Side-chain chemistry of a minibinder against ribosomal protein bL28

A surface that mixes charged side chains, nonpolar side chains and exposed backbone poses a chemical problem: a binder must cover it while compensating the polar groups for the water they lose. Such a site occurs on the large ribosomal subunit protein bL28 of Phocaeicola vulgatus, the target here of a helical minibinder of 75 residues. All structures and outcomes below are computed predictions, not measurements, and real binding may differ.

Target sequence: MSKICQITGKKAMIGNNVSHSKRRTKRTFDVNLFTKKFYYVEQDCWISLNICANGLRVINKKGLDAALNEAVTKGYCDWKSIKIIG

Starting binder sequence: PSLRRVRRILRRLVAAVPDERLRAEARRLARVPRRSRRLVRASARLWRRLGRVPPASKTMFFATRQLRVATRAMQ

Modelled complex:
């Protein structure tokens, strides 16, 4: 199970099943991740990324290529870890 | 999923691969007639060869993996 947003580096809670916990230890551990497909124009391919809502906003604001380049530079994902769909 | 997509990927490899022997093979395969089942097998052999060398660029990395996906979908 992926544990970080590929764009922002925010971490999900360990196990993701701790939604039943009422204790507020707060923050990056509460980020929900979802999988979304994107057309990567610069590489003429479809890719699948695991991201949080903030990651989607970054992509929408900066564009996919710029968002990915920055995320890779910052170490949040690796080009080799990106799933190419087609 | 089509031979047109495989050819488009091969043309991108021709532009991105620095090794002349691998580039020449990509160029040759991009010109193979539409109905050639050999194109699929030769393309599979090509992406395996490309996977043994460090990619010289993002384009080479993505195009190599696209070739893998496209050829597997046709096998």
């Amino acid at each position: 199970m992926s544990k970080i947003c590929q764009i922002t580096g925010k971490k999900a809670m360990i196990g993701n099943n701790v939604s039943h916990s009422k204790r507020r230890t707060k923050r990056t551990f509460d980020v929900n991740l979802f999988t979304k497909k994107f057309y990567y124009v610069e590489q003429d391919c479809w890719i699948s990324l695991n991201i949080c809502a903030n990651g989607l906003r970054v992509i929408n604001k900066k564009g996919l290529d710029a968002a990915l380049n920055e995320a890779v530079t910052k170490g949040y994902c690796d080009w080799k870890s990106i799933k190419i769909i087609g | 999923p089509s031979l047109r997509r495989v050819r488009r990927i091969l043309r991108r490899l021709v532009a991105a691969v620095p090794d002349e022997r691998l580039r020449a093979e990509a160029r040759r395969l991009a010109r193979v007639p539409r109905r050639s089942r050999r194109l699929v097998r030769a393309s599979a052999r090509l992406w395996r060869r490309l996977g043994r060398v460090p990619p010289a660029s993002k384009t080479m990395f993505f195009a190599t993996r696209q070739l893998r996906v496209a050829t597997r979908a046709m096998q």

In the starting model, the binder's first helix presents Arg5, Arg8 and Arg12 to the target's Gln43, Asp44 and Gly86. On its fourth helix, Phe62 sits among target Tyr40, Gln43, Cys45, Trp79 and Ile84, flanked by binder Lys58, Phe61, Arg65 and Gln66. Each trial mutates the best binder so far, the incumbent, and is judged against it.

On the matter of valine 69 to glutamine, in the first trial, predicted binding suffers slightly. The valine, on the fourth helix, only grazes target Ile84, Ile85 and Gly86, whereas glutamine lies against Ile84 and hydrogen bonds to its backbone. The new bond may not repay the cost of desolvating an amide, although contacts also shift elsewhere. The starting design remains the incumbent.

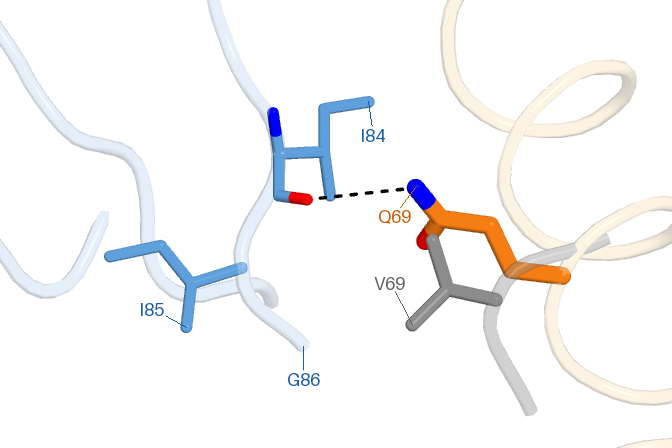
Binder valine 69 (gray) to glutamine (orange), with target Ile84, Ile85 and Gly86 in blue. Only one of the repeated predictions is pictured each time, with dashes for its possible hydrogen bonds; some don't hold up in repeat predictions, and the text doesn't count them.

In silico, the variant with arginine 11 to glutamate and phenylalanine 61 to leucine improves greatly in affinity over the incumbent. Position 11, on the first helix, has no lasting target contact in either form, and leucine rests on target Trp79 and Lys80 as phenylalanine does. Binder Gln66 gains contact with target Ile84 and a hydrogen bond to the Gln43 backbone. A smaller residue at 61 may let the helix settle better, but this trial cannot apportion the credit. Both mutations are kept.

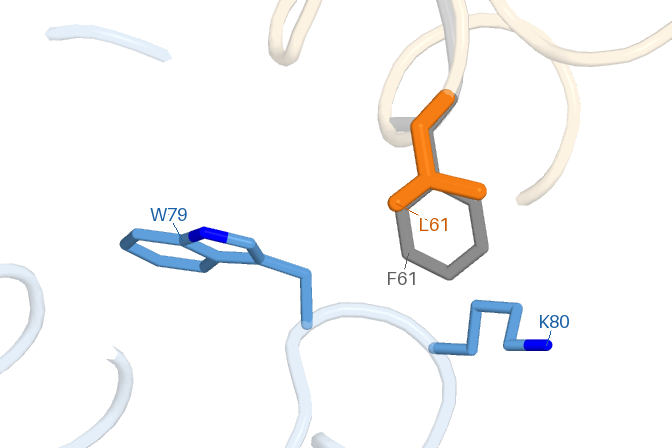
Binder phenylalanine 61 to leucine, beside target Trp79 and Lys80.

The third trial places glutamate 11 to arginine and leucine 61 to tryptophan on the binder; predicted affinity decreases relative to the incumbent. Position 11 stays out of contact, while tryptophan extends beyond target Trp79 and Lys80 to Ile84. However, binder Lys58 loses its salt bridge to target Asp65, and binder Phe62 leaves target Trp79. The bulky indole may disturb its neighbours, though the charge reversal could also contribute. Neither mutation is retained.

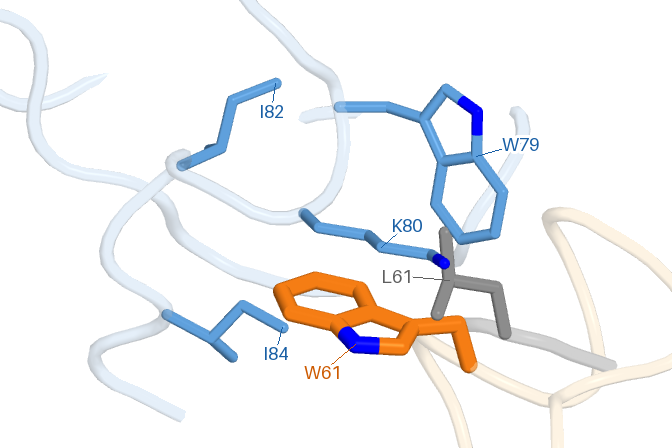
Binder leucine 61 to tryptophan, with target Trp79, Lys80, Ile82 and Ile84.

Set against the incumbent, arginine 35 to proline with valine 69 to isoleucine is predicted to bind slightly more strongly. Position 35 lies in a loop and engages the target in neither form. Isoleucine turns the valine's glancing approach into steady contact with target Ile84, a plausible benefit of a longer nonpolar side chain, although the proline's share is unknown. Both mutations enter the incumbent.

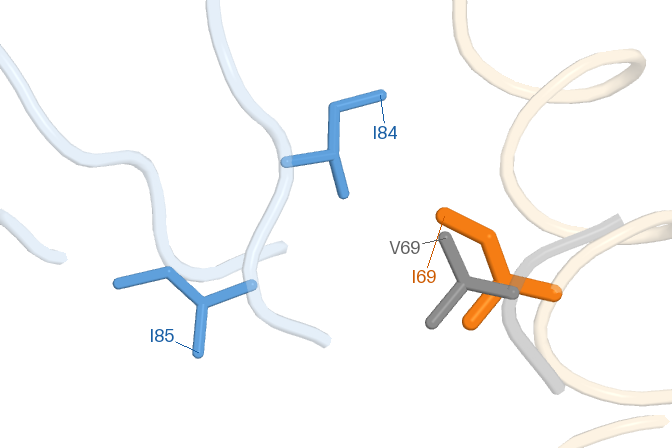
Binder valine 69 to isoleucine, near target Ile84 and Ile85.

Where phenylalanine 62 is changed to glutamate, the binder's predicted affinity falls steeply. The ring lies against target Tyr40, Gln43, Cys45, Trp79 and Ile84, but the glutamate variant cannot be placed reliably, so its contacts are unknown. This largely nonpolar patch probably offers a carboxylate little in return for its lost hydration. Phenylalanine stays.

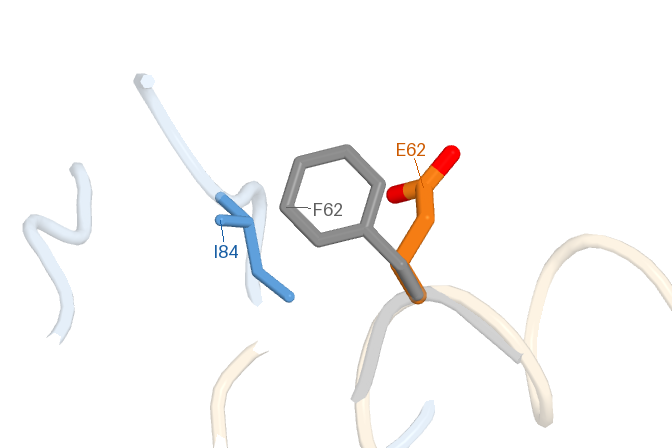
Binder phenylalanine 62 to glutamate, with the old binder superimposed on the new pose and target Ile84 drawn.

As for arginine 8 to tyrosine with lysine 58 to glutamine, modelled binding suffers severely. Tyrosine touches and hydrogen bonds to target Asp44, replacing the arginine's salt bridge. Glutamine preserves the lysine's hydrogen bond to target Asn69 and its contact with Trp79, but not the salt bridge to Asp65. Neutral hydrogen bonding thus appears a poor substitute for charge pairing, though the two losses cannot be weighed separately. The incumbent stands.

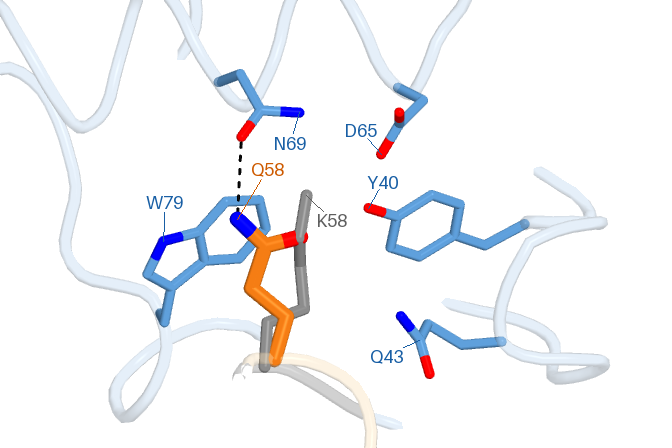
Binder lysine 58 to glutamine, with target Tyr40, Gln43, Asp65, Asn69 and Trp79.

In silico, the affinity of the leucine 61 to glutamate variant is on par with the incumbent. Glutamate lies against target Trp79 and Lys80 just as leucine does. Its methylene groups may supply enough contact while the carboxylate stays solvated near the lysine, which suggests that this position need not be strictly hydrophobic. Leucine is retained.

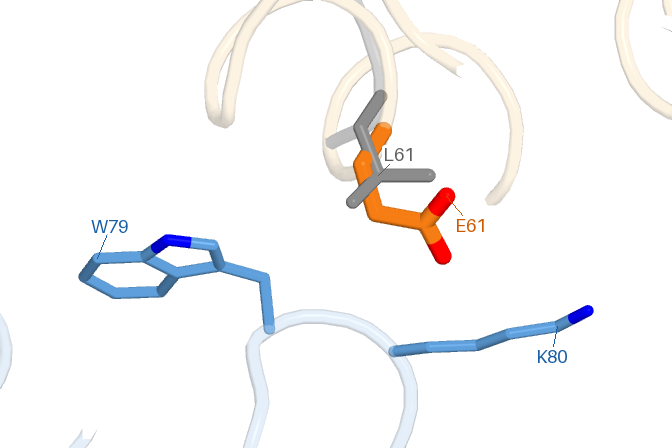
Binder leucine 61 to glutamate, beside target Trp79 and Lys80.

The eighth trial brings arginine 8 to tyrosine and lysine 58 to tyrosine to the binder; computed affinity decreases sharply. No trustworthy bound arrangement emerges, so the tyrosines cannot be assigned contacts. As in the sixth trial, the cationic partners of target Asp44 and Asp65 at these positions are removed together, which supports the inference that at least one is important. The variant is discarded.

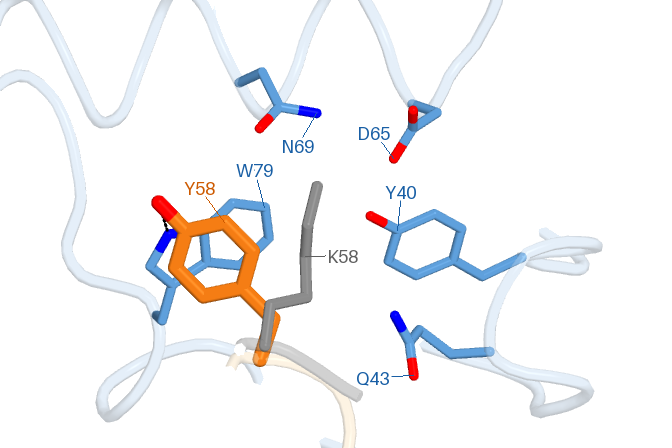
Binder lysine 58 to tyrosine, with target Tyr40, Gln43, Asp65, Asn69 and Trp79.

Compared with the incumbent, lysine 58 to tryptophan with phenylalanine 62 to serine is predicted to be far weaker. Tryptophan gives up the lysine's bonds to target Asp65 and Asn69 and instead covers Tyr40, Gln43, Trp79 and Ile84, much of the phenylalanine's former territory. Serine merely hydrogen bonds to target Gln43. An aromatic ring supplied from one helical turn away apparently cannot replace the original pair, which is kept.

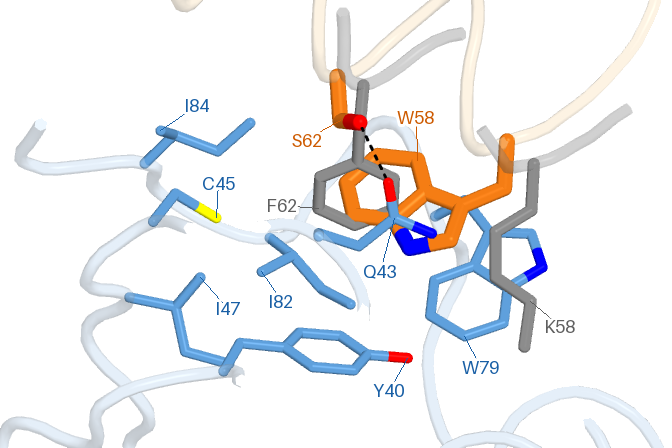
Binder lysine 58 to tryptophan and phenylalanine 62 to serine, among target residues including Tyr40, Gln43, Trp79 and Ile84.

Where leucine 61 is returned to phenylalanine, expected affinity slips. The ring still meets target Trp79 and Lys80, but binder Phe62 and Arg65 lose their hold on Trp79, and binder Gln66 parts from target Ile84. This single mutation suggests that leucine accounts for some of the gain in the second trial. Like tryptophan, phenylalanine seems to occupy this position at its neighbours' expense, and leucine remains.

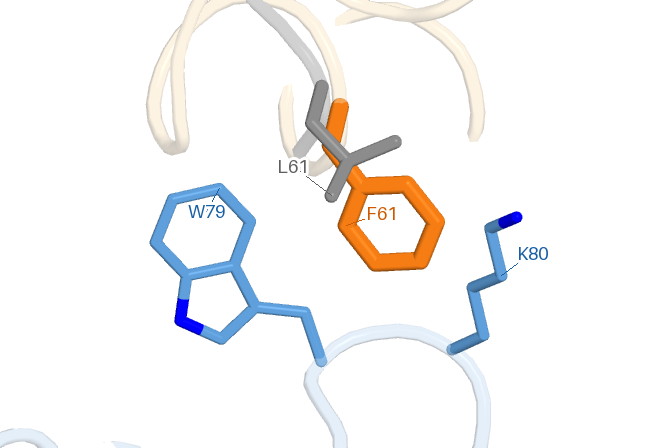
Binder leucine 61 to phenylalanine, beside target Trp79 and Lys80.

On the matter of threonine 59 to leucine, predicted binding suffers. Either side chain, on the fourth helix, only brushes target Gln43, so the local contacts do not explain the result. Elsewhere, binder Arg12 exchanges its hydrogen bonds to target Gln43 for bonding to the Glu42 backbone, and binder Gln66 releases the target's Asp44 backbone, hinting at an indirect effect. Threonine is kept.

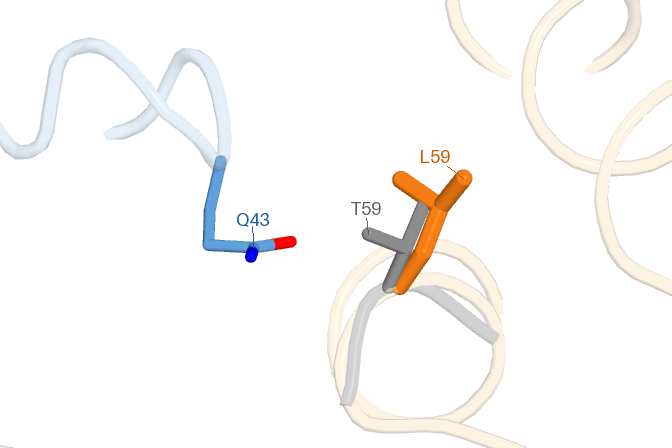
Binder threonine 59 to leucine, near target Gln43.

In silico, the variant with arginine 5 to tyrosine and leucine 61 to aspartate declines greatly in affinity. The arginine's salt bridge and backbone hydrogen bond to target Asp44 give way to a tyrosine resting on Gly86, and aspartate scarcely reaches target Trp79 and Lys80. Since glutamate is tolerated at 61, negative charge there is an unlikely sole cause; the shorter reach, the lost arginine or both may be responsible. The incumbent is unchanged.

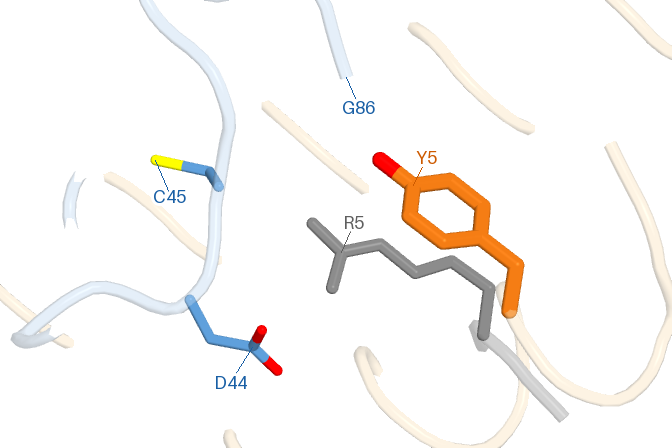
Binder arginine 5 to tyrosine, with target Asp44, Cys45 and Gly86.

The thirteenth trial puts lysine 58 to phenylalanine and phenylalanine 62 to methionine on the binder; predicted affinity decreases steeply. The complex is too uncertain for new contacts to be read. Phenylalanine cannot reproduce the lysine's polar bonds to target Asp65 and Asn69, and flexible methionine may fit the patch around target Tyr40 less well than a ring. Either could explain the loss, and neither mutation is adopted.

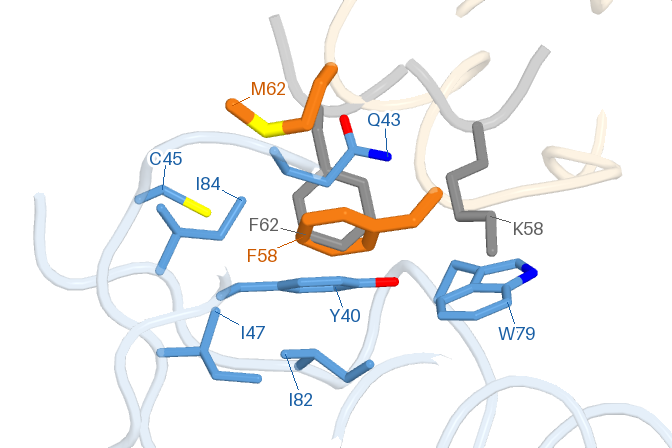
Binder lysine 58 to phenylalanine and phenylalanine 62 to methionine, among target residues including Tyr40, Cys45, Trp79 and Ile84.

Against the incumbent, glutamine 66 to methionine is modelled as the stronger binder. Glutamine, on the fourth helix, hydrogen bonds to the backbone of target Gln43 and Asp44 while lying on Cys45 and Ile84. Methionine forfeits those bonds but keeps the packing, and binder Arg12 shifts its backbone hydrogen bond from target Gln43 to Glu42. A thioether probably suits these nonpolar neighbours better and costs less to bury than an amide. Methionine joins the incumbent.

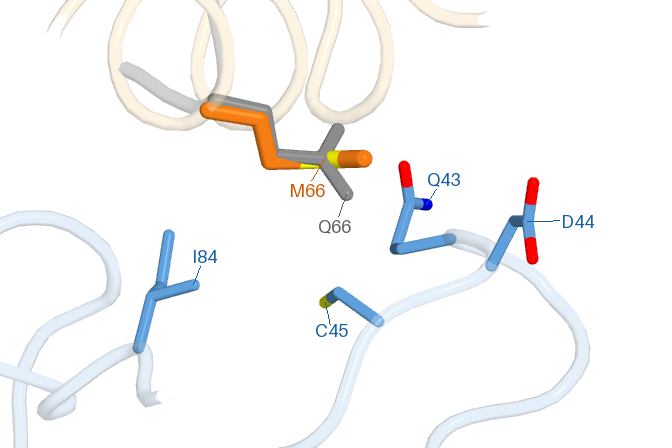
Binder glutamine 66 to methionine, with target Gln43, Asp44, Cys45 and Ile84.

Where leucine 39 to tyrosine and arginine 65 to glutamate are made together, predicted affinity is preserved. Position 39, on the third helix, makes no persistent target contact either way. Glutamate loses the arginine's hydrogen bonds to the backbone of target Trp79 and Ile82 but still leans on Ile84. Those bonds may therefore contribute little on balance, unless the tyrosine compensates indirectly. Neither mutation is carried forward.

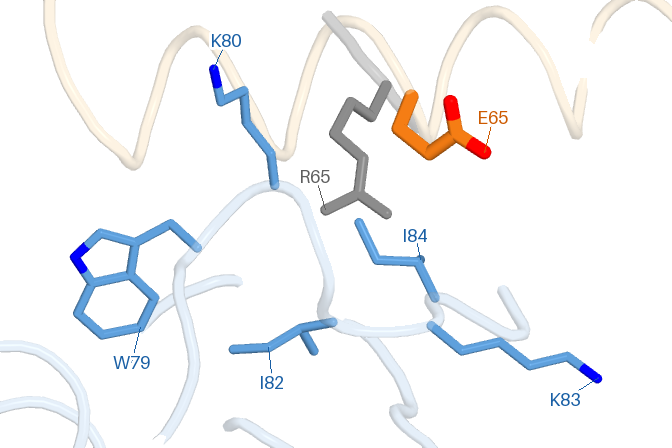
Binder arginine 65 to glutamate, with target Trp79, Lys80, Ile82, Lys83 and Ile84.

As for arginine 4 to glutamate with isoleucine 69 to valine, computed binding is essentially unaffected. Position 4, on the first helix, has no stable target partner in either form, and valine trades steady contact with target Ile84 for a light touch on Ile84, Ile85 and Gly86. Any advantage of isoleucine thus appears small, although the accompanying mutation could mask it. The incumbent holds.

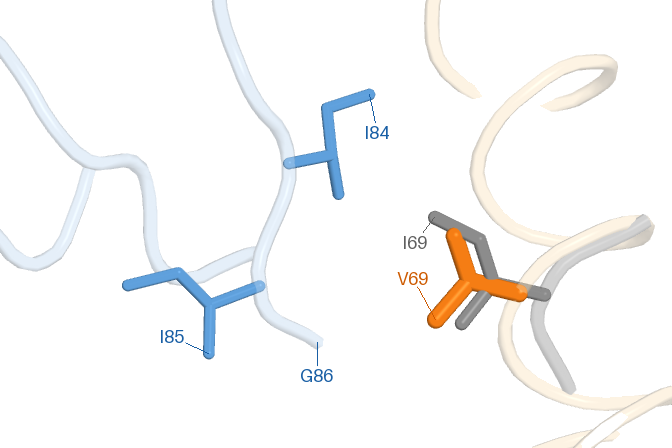
Binder isoleucine 69 to valine, near target Ile84, Ile85 and Gly86.

The best design overall is that of the fourteenth trial, which is predicted to bind far better than the start, with a confidently modelled interface. It carries arginine 11 to glutamate, arginine 35 to proline, phenylalanine 61 to leucine, glutamine 66 to methionine and valine 69 to isoleucine.

Final binder sequence: PSLRRVRRILERLVAAVPDERLRAEARRLARVPRPSRRLVRASARLWRRLGRVPPASKTMLFATRMLRIATRAMQ

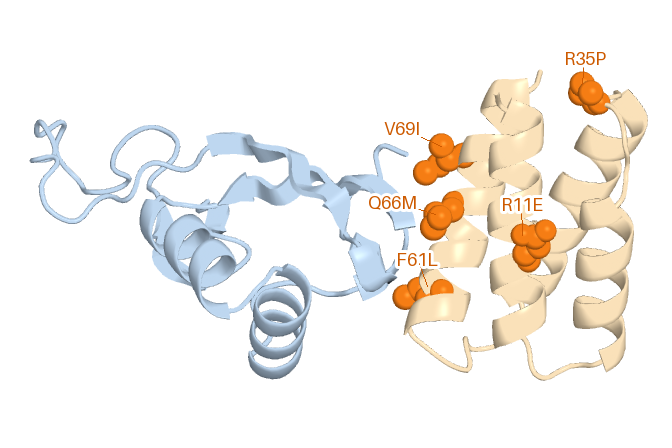
The final complex, with the target in pale blue, the binder in pale orange and the side chains that differ from the start as orange spheres.

For this target, the predictions favor a nonpolar centre on the binder's fourth helix, with positive charges around it. The centre calls for phenylalanine at 62, against target Tyr40, Cys45, Trp79 and Ile84, and methionine at 66, over target Cys45 and Ile84. Binder position 69 mildly prefers isoleucine or valine to glutamine. Position 61 does best with a medium-length side chain, leucine or glutamate, against target Trp79 and Lys80, while position 65 appears tolerant of charge reversal.

Around that centre, the predictions favor keeping binder Lys58 opposite target Asp65 and Asn69, binder Arg5 and Arg8 at target Asp44, and binder Arg12 at target Gln43, although the first three are tested only in paired mutations and Arg12 is never mutated. They disfavor exchanging these salt bridges for neutral contacts, placing a carboxylate at 62, and putting an aromatic ring at 61 or leucine at 59. An added backbone hydrogen bond is no assurance of better predicted binding here, where matching the polarity of the neighbouring side chains seems to matter more.